Mutating a nanobody against a clostridial HPr protein

The target was an HPr family phosphocarrier protein from Clostridia.

Target sequence: MVTEKFTVKNEQGLHMRPAGVLSKAAAKYPCEVKLNVGDKQINAKSIMMIIGGCIKCGMEVEVVCNGEQETECLAELKELFLSGFGE

Starting nanobody, numbered sequentially along the chain: QVQLVESGGGLVQAGGSLRLSCAASGFISIYAPMAWYRQAPGKEREWVAAIIVRNDRTRYADSVKGRFTISRDNAKNTVYLQMNSLKPEDTAVYYCNVLNISDDFDVDHYWGQGTQVTVSA

The two are predicted to dock like this:
Amino acid sequence: MVTEKFTVKNEQGLHMRPAGVLSKAAAKYPCEVKLNVGDKQINAKSIMMIIGGCIKCGMEVEVVCNGEQETECLAELKELFLSGFGE
Amino acid sequence: QVQLVESGGGLVQAGGSLRLSCAASGFISIYAPMAWYRQAPGKEREWVAAIIVRNDRTRYADSVKGRFTISRDNAKNTVYLQMNSLKPEDTAVYYCNVLNISDDFDVDHYWGQGTQVTVSA
């Protein structure tokens, strides 16, 4: 299990486009991918659950990858968070 | 597919400046972040800065804010990293990276070969 925390810098939060990019990237990996936001735990492989999480600018998100290719998965998701999912 | 070629690395005194260039060939999506990473010997690769093709929005790691400036040449698929007030701790191999994000949310990763920056005391 590997984890890392990121602060969302996207002005519109993890809305449709960032949520789509995040969920599709996570879905490439066989490991479990969860987002911890406050007291919520969100399946990062589901665009609908990410959008439903109402993750806004300034919120801290803990990405949890657990299983096969967990390190590679976290590394890719980190790149996306740091670069704002192209926003 | 995208190919990335970095240049502009070298040896410089502390307090000096260098400008890195990354020339991209191939298709770059307007949604793509183009980024710089660096890796010092014995350390993990760390993100430095990014610029978004669509709107030239920039983002920086805290360790380089105020000293480094990322920019892009609109006429060419070239991204730059202007590095001022260099410190010995900035010594690393600097890598150009593109996260080529499609309209369908697919992400293709491209990396350059890296360019060495050495900052002497």

All structures and effects on binding were computed, with a model scoring each interface, and none was measured.

The first design carried F105M in the binder's CDR3, where Phe105 lay against the target's Arg17, Gly20, Val21 and Lys24. It was predicted to bind more weakly than the parent sequence, the best design so far. Met105 kept the other contacts but lost Lys24, suggesting that a broad ring covers this helical surface better than a flexible chain.

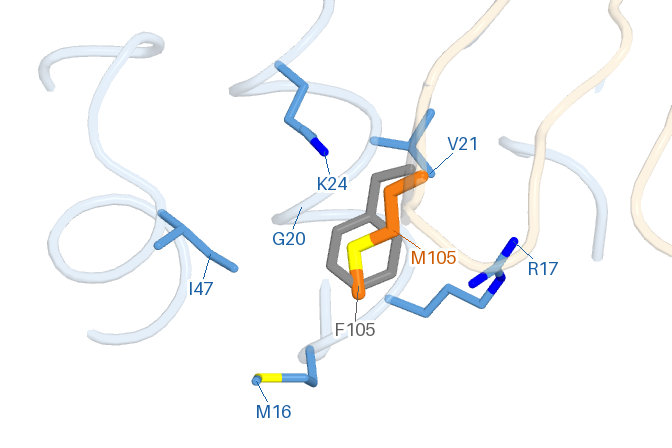
F105M near target Arg17, Gly20, Val21 and Lys24, with the old side chain gray, the new one orange and target residues blue. Only one of the repeated predictions is pictured each time, with dashes for its possible hydrogen bonds; the discussion ignores those that don't recur across predictions.

Next, Y31Q in CDR1 was paired with R59T in CDR2. Tyr31 rested on the target's Arg17, while Arg59 touched its Ser83 and hydrogen-bonded to its Glu87 backbone. The design ranked worse, and the model could not place it reliably. Losing either the ring or arginine's reach could have been responsible.

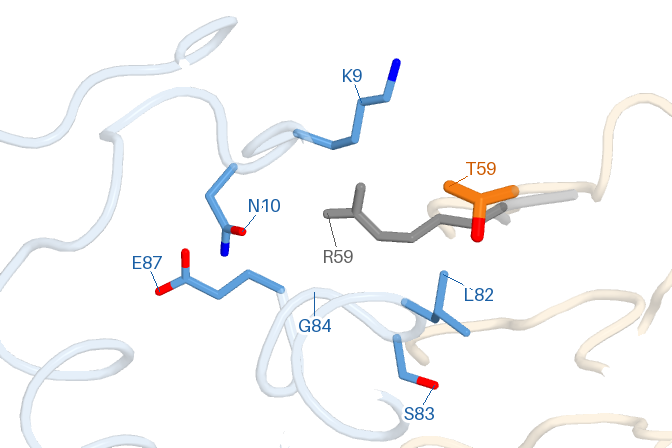
R59T, overlaid on the parent's pose, near target Lys9, Ser83 and Glu87.

I101V and D106R changed two CDR3 residues. Ile101 contacted the target's Val21 and Phe85, and Asp106 formed a salt bridge with its Lys24. Predicted affinity was far lower, with no dependable binding geometry. Arginine may have repelled Lys24, and valine may have underfilled the hydrophobic patch, but the effects could not be separated.

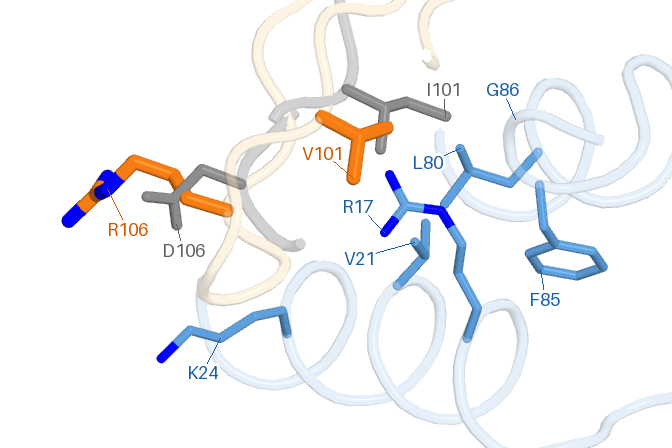
I101V and D106R near target Val21, Lys24 and Phe85.

Y31E alone replaced the ring lying on the target's Arg17 with an acid. This design was far inferior by the score, and its placement was uncertain. Although glutamate can pair with arginine, the result suggested that tyrosine's flat surface mattered more here than an opposite charge.

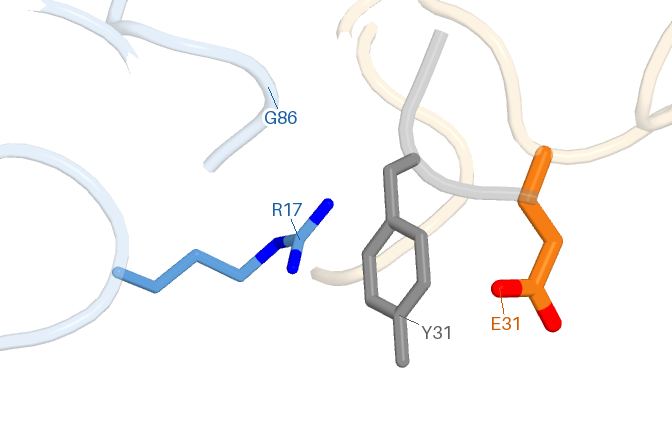
Y31E, overlaid on the parent's pose, near target Arg17 and Gly86.

L99Q and D106Q introduced two neutral amides into CDR3. Leu99 sat against the target's Glu79 and Leu80, and Asp106 paired with its Lys24. The design ranked far worse and yielded no trustworthy pose. It had given up both a hydrophobic side chain and a salt bridge, and either might have been costly.

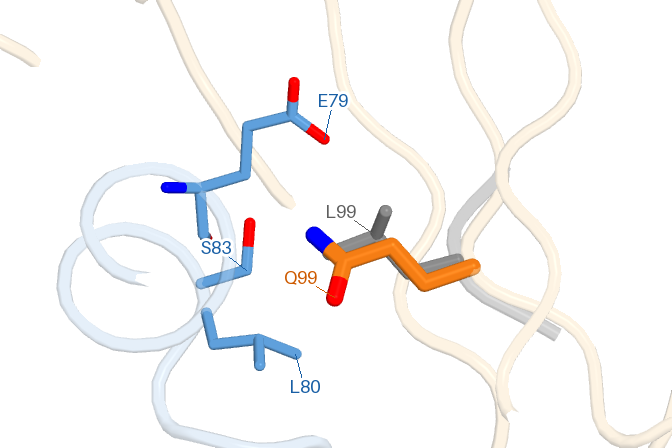
L99Q, overlaid on the parent's pose, near target Glu79, Leu80 and Ser83.

Another design combined Y31L, at the contact with the target's Arg17, and D106E, at the salt bridge to its Lys24. It was predicted to bind more weakly. Glu106 preserved the bridge, but Leu31 found no consistent partner. Binder Arg57 gained packing with target Glu11, while binder Pro33 lost Ser83 and Leu99 lost Glu79 and Leu80. The missing tyrosine was the likelier cause, though it was not isolated.

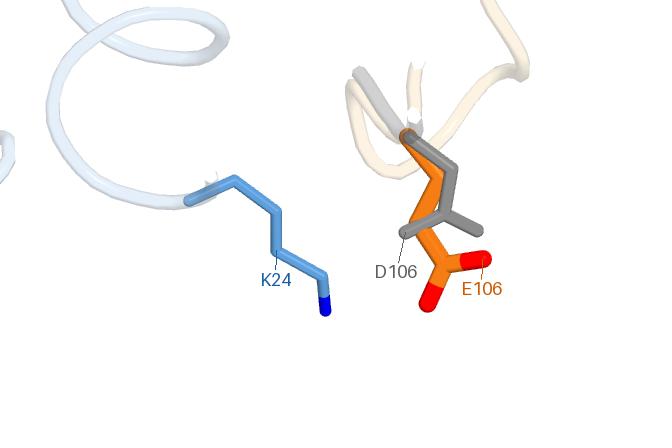
D106E beside target Lys24.

D104F altered a CDR3 residue that hydrogen-bonded through its backbone to the target's Lys24. Predicted affinity was much lower, and no convincing complex emerged. A backbone bond need not depend on the side chain, so the contacts did not explain this. Perhaps a bulky hydrophobic ring disturbed the loop.

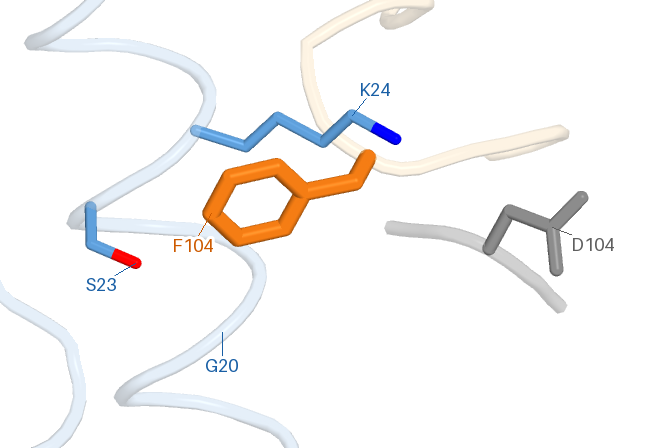
D104F, overlaid on the parent's pose, near target Gly20, Ser23 and Lys24.

Y31T came together with R54F in CDR2. Tyr31 leaned on the target's Arg17, whereas Arg54 only grazed its Gly86 and Glu87. The pair was inferior by the score. Thr31 touched and hydrogen-bonded to Arg17, and Phe54 brushed Gly86. However, binder Leu99 lost target Leu80, and Ile101 lost Val21 and Phe85. The new bond apparently could not offset that lost hydrophobic packing.

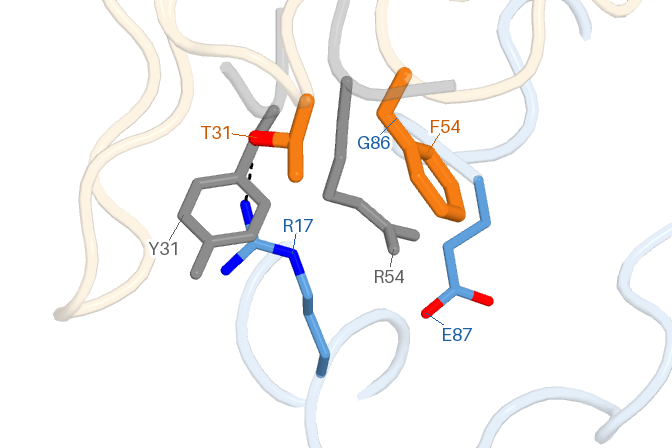
Y31T and R54F near target Arg17, Gly86 and Glu87.

A50N enlarged a CDR2 residue that had only marginal contact with the target's Ser83. The design ranked better and became the parent sequence. Asn50 lightly touched target Leu82 and Ser83, and binder Arg59 gained contact with target Lys9. These small changes did not fully explain the gain, though asparagine may have filled the space better.

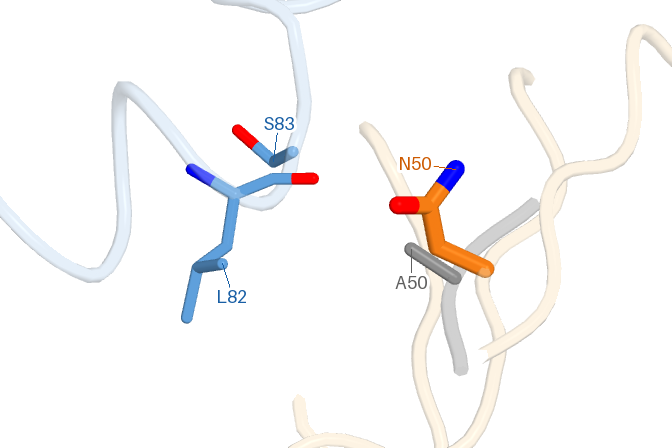
A50N near target Leu82 and Ser83.

D104S placed a small polar side chain on the residue whose backbone bonded to the target's Lys24. Predicted affinity was about unchanged, and the mutation was not kept. Ser104 retained the bond, although binder Phe105 lost contact with Lys24. The charge at position 104 thus seemed dispensable.

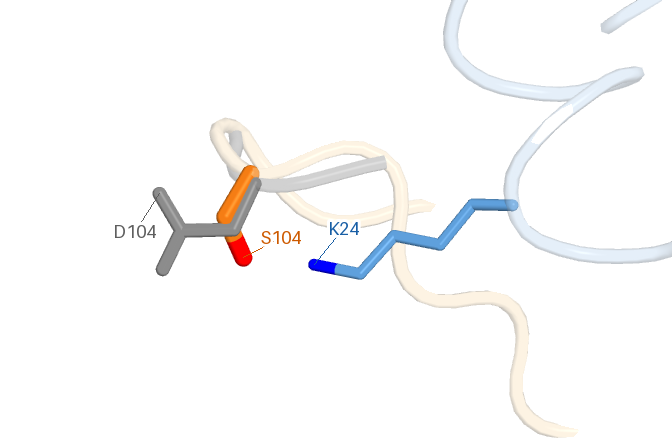
D104S beside target Lys24.

I52V shortened a CDR2 side chain lying against the target's Gly86 and Glu87. The design ranked about level with the parent sequence, which stayed in place. Val52 kept both contacts, while binder Asn50 settled against target Ser83 and Arg59 bonded to the Ser83 backbone. Isoleucine's extra carbon appeared unnecessary.

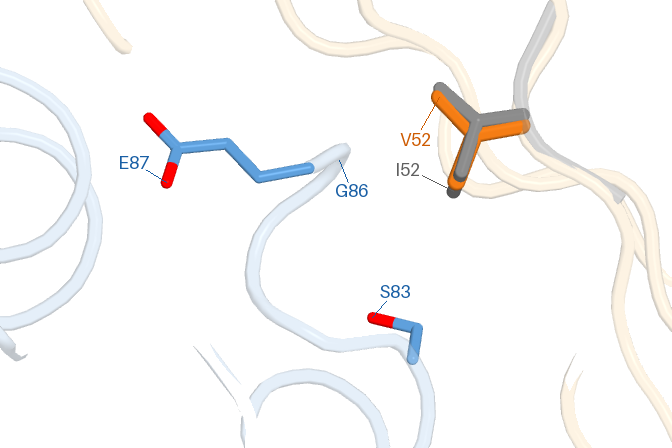
I52V near target Ser83, Gly86 and Glu87.

I52T was then combined with D56G, also in CDR2. Ile52 touched the target's Gly86 and Glu87, and Asp56 had no stable contact. This design was predicted to bind more tightly, and both mutations were carried forward. Thr52 kept the contacts, and Gly56 made no lasting ones. New hydrogen bonds joined binder Arg59 to the target's Ser83 backbone, and the binder's Asp103 backbone to target Arg17. Threonine may have suited the polar surroundings, or glycine may have relaxed the loop, but neither was tested alone.

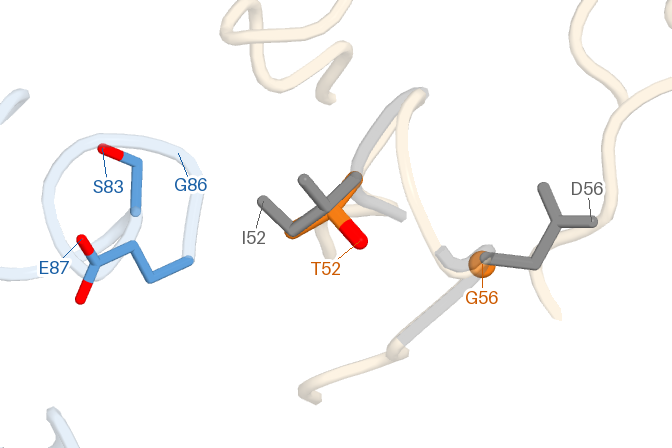
I52T and D56G near target Ser83, Gly86 and Glu87.

N50A restored alanine where Asn50 skimmed the target's Leu82 and Ser83. The reversion ranked worse. Ala50 only brushed Ser83. Binder Arg59 now rested on Ser83 but lost its bond to that backbone and its contact with target Lys9, and the Asp103 bond to target Arg17 disappeared. Asparagine therefore seemed to help indirectly, perhaps by positioning Arg59.

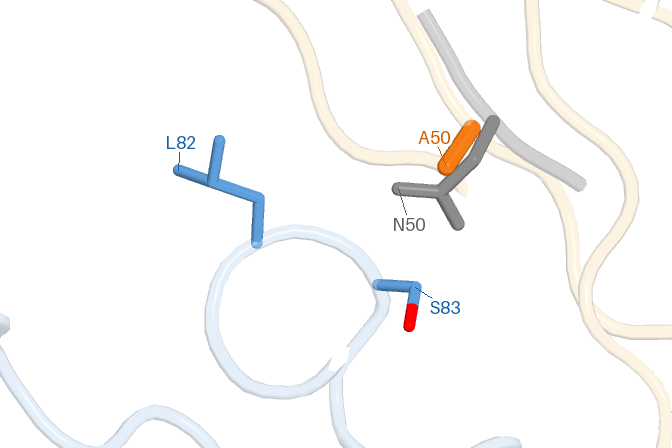
N50A near target Leu82 and Ser83.

D104Q and D106E lengthened two residues that engaged the target's Lys24, one through its backbone and the other through packing and a salt bridge. The design was comparable by the score and was not adopted. Gln104 kept the backbone bond, and Glu106 kept the bridge without the packing. Either acid apparently served at position 106.

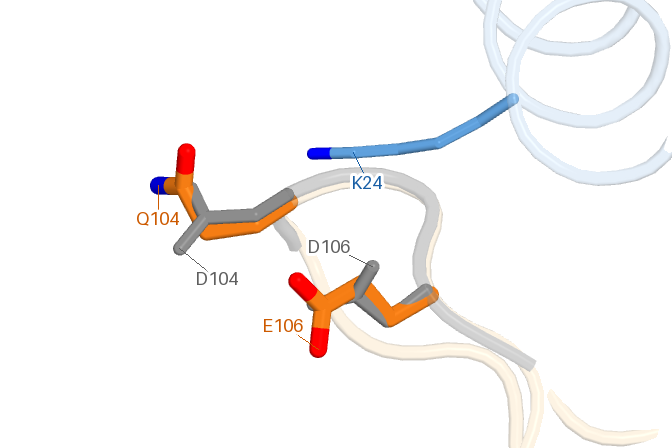
D104Q and D106E beside target Lys24.

Y31E was tried again in the current parent sequence, where Tyr31 still lay on the target's Arg17. Predicted affinity was far lower. Glu31 made no persistent contact, so the possible salt bridge did not form. Binder Trp47, Asn50 and Arg59 gained contacts around target Ser83 and Gly84, but Pro33 lost Ser83, Thr52 lost Gly86 and Arg59 lost its Ser83 bond. The tyrosine ring may have helped seat the whole binder.

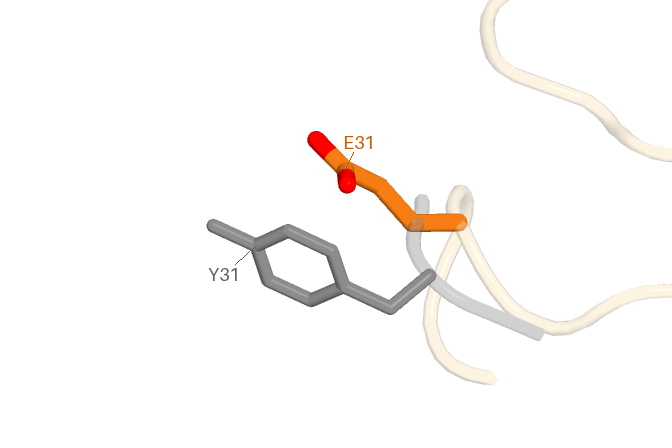
Y31E, with the parent binder overlaid on the new pose and no target residue near enough to draw.

H109R changed a CDR3 residue that touched the target's Glu76 and hydrogen-bonded to both Glu76 and Glu79. The design was superior by the score and became the parent sequence. Arg109 formed salt bridges with both glutamates. The binder's Val107 backbone also bonded to target Lys28, and framework Trp111 met Glu79. Arginine, longer and more reliably positive than histidine, probably suited this acidic patch better.

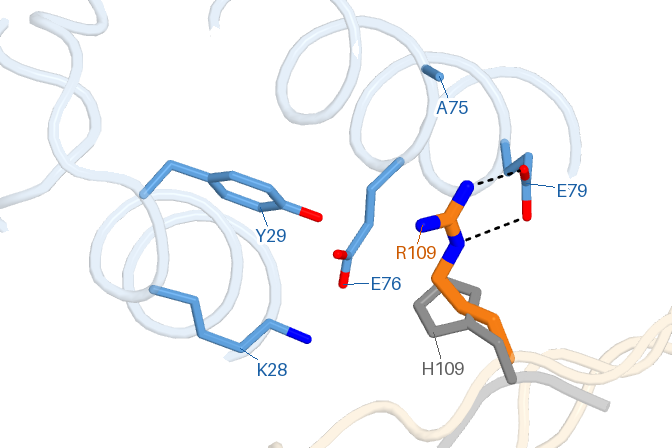
H109R near target Lys28, Glu76 and Glu79.

The best design overall carried A50N, I52T, D56G and H109R. It ranked far better than the starting nanobody, and its interface was predicted with confidence.

Final sequence: QVQLVESGGGLVQAGGSLRLSCAASGFISIYAPMAWYRQAPGKEREWVANITVRNGRTRYADSVKGRFTISRDNAKNTVYLQMNSLKPEDTAVYYCNVLNISDDFDVDRYWGQGTQVTVSA

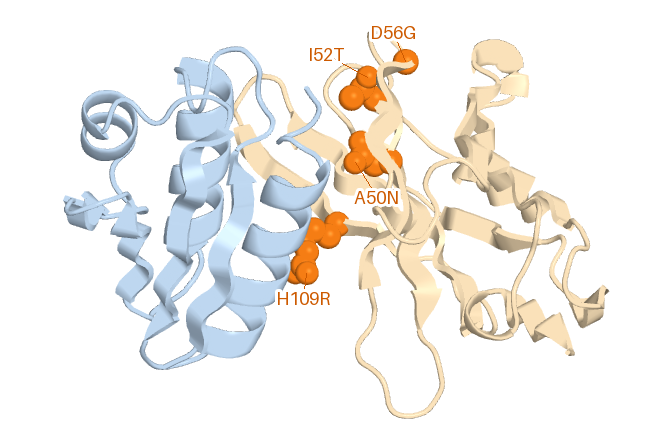
The final complex, with the target pale blue, the binder pale orange and the mutated side chains as orange spheres.

Against this target, the predictions favored aromatic rings at binder positions 31 and 105, lying on target Arg17 and the helix running to Lys24. They favored matched charges, with an acid at 106 facing Lys24 and arginine at 109 facing Glu76 and Glu79. Hydrophobic Leu99 and Ile101, over target Leu80, Val21 and Phe85, appeared worth keeping, as did Arg59, although these were changed only in pairs. Near target Leu82 to Glu87, the preferred combination was asparagine at binder position 50 and threonine at 52, with glycine at 56. Position 104 bonded through its backbone and tolerated several polar side chains. The predictions argued against phenylalanine there, against replacing Tyr31, even with an acid, and against designs that gave up the negative charge at 106.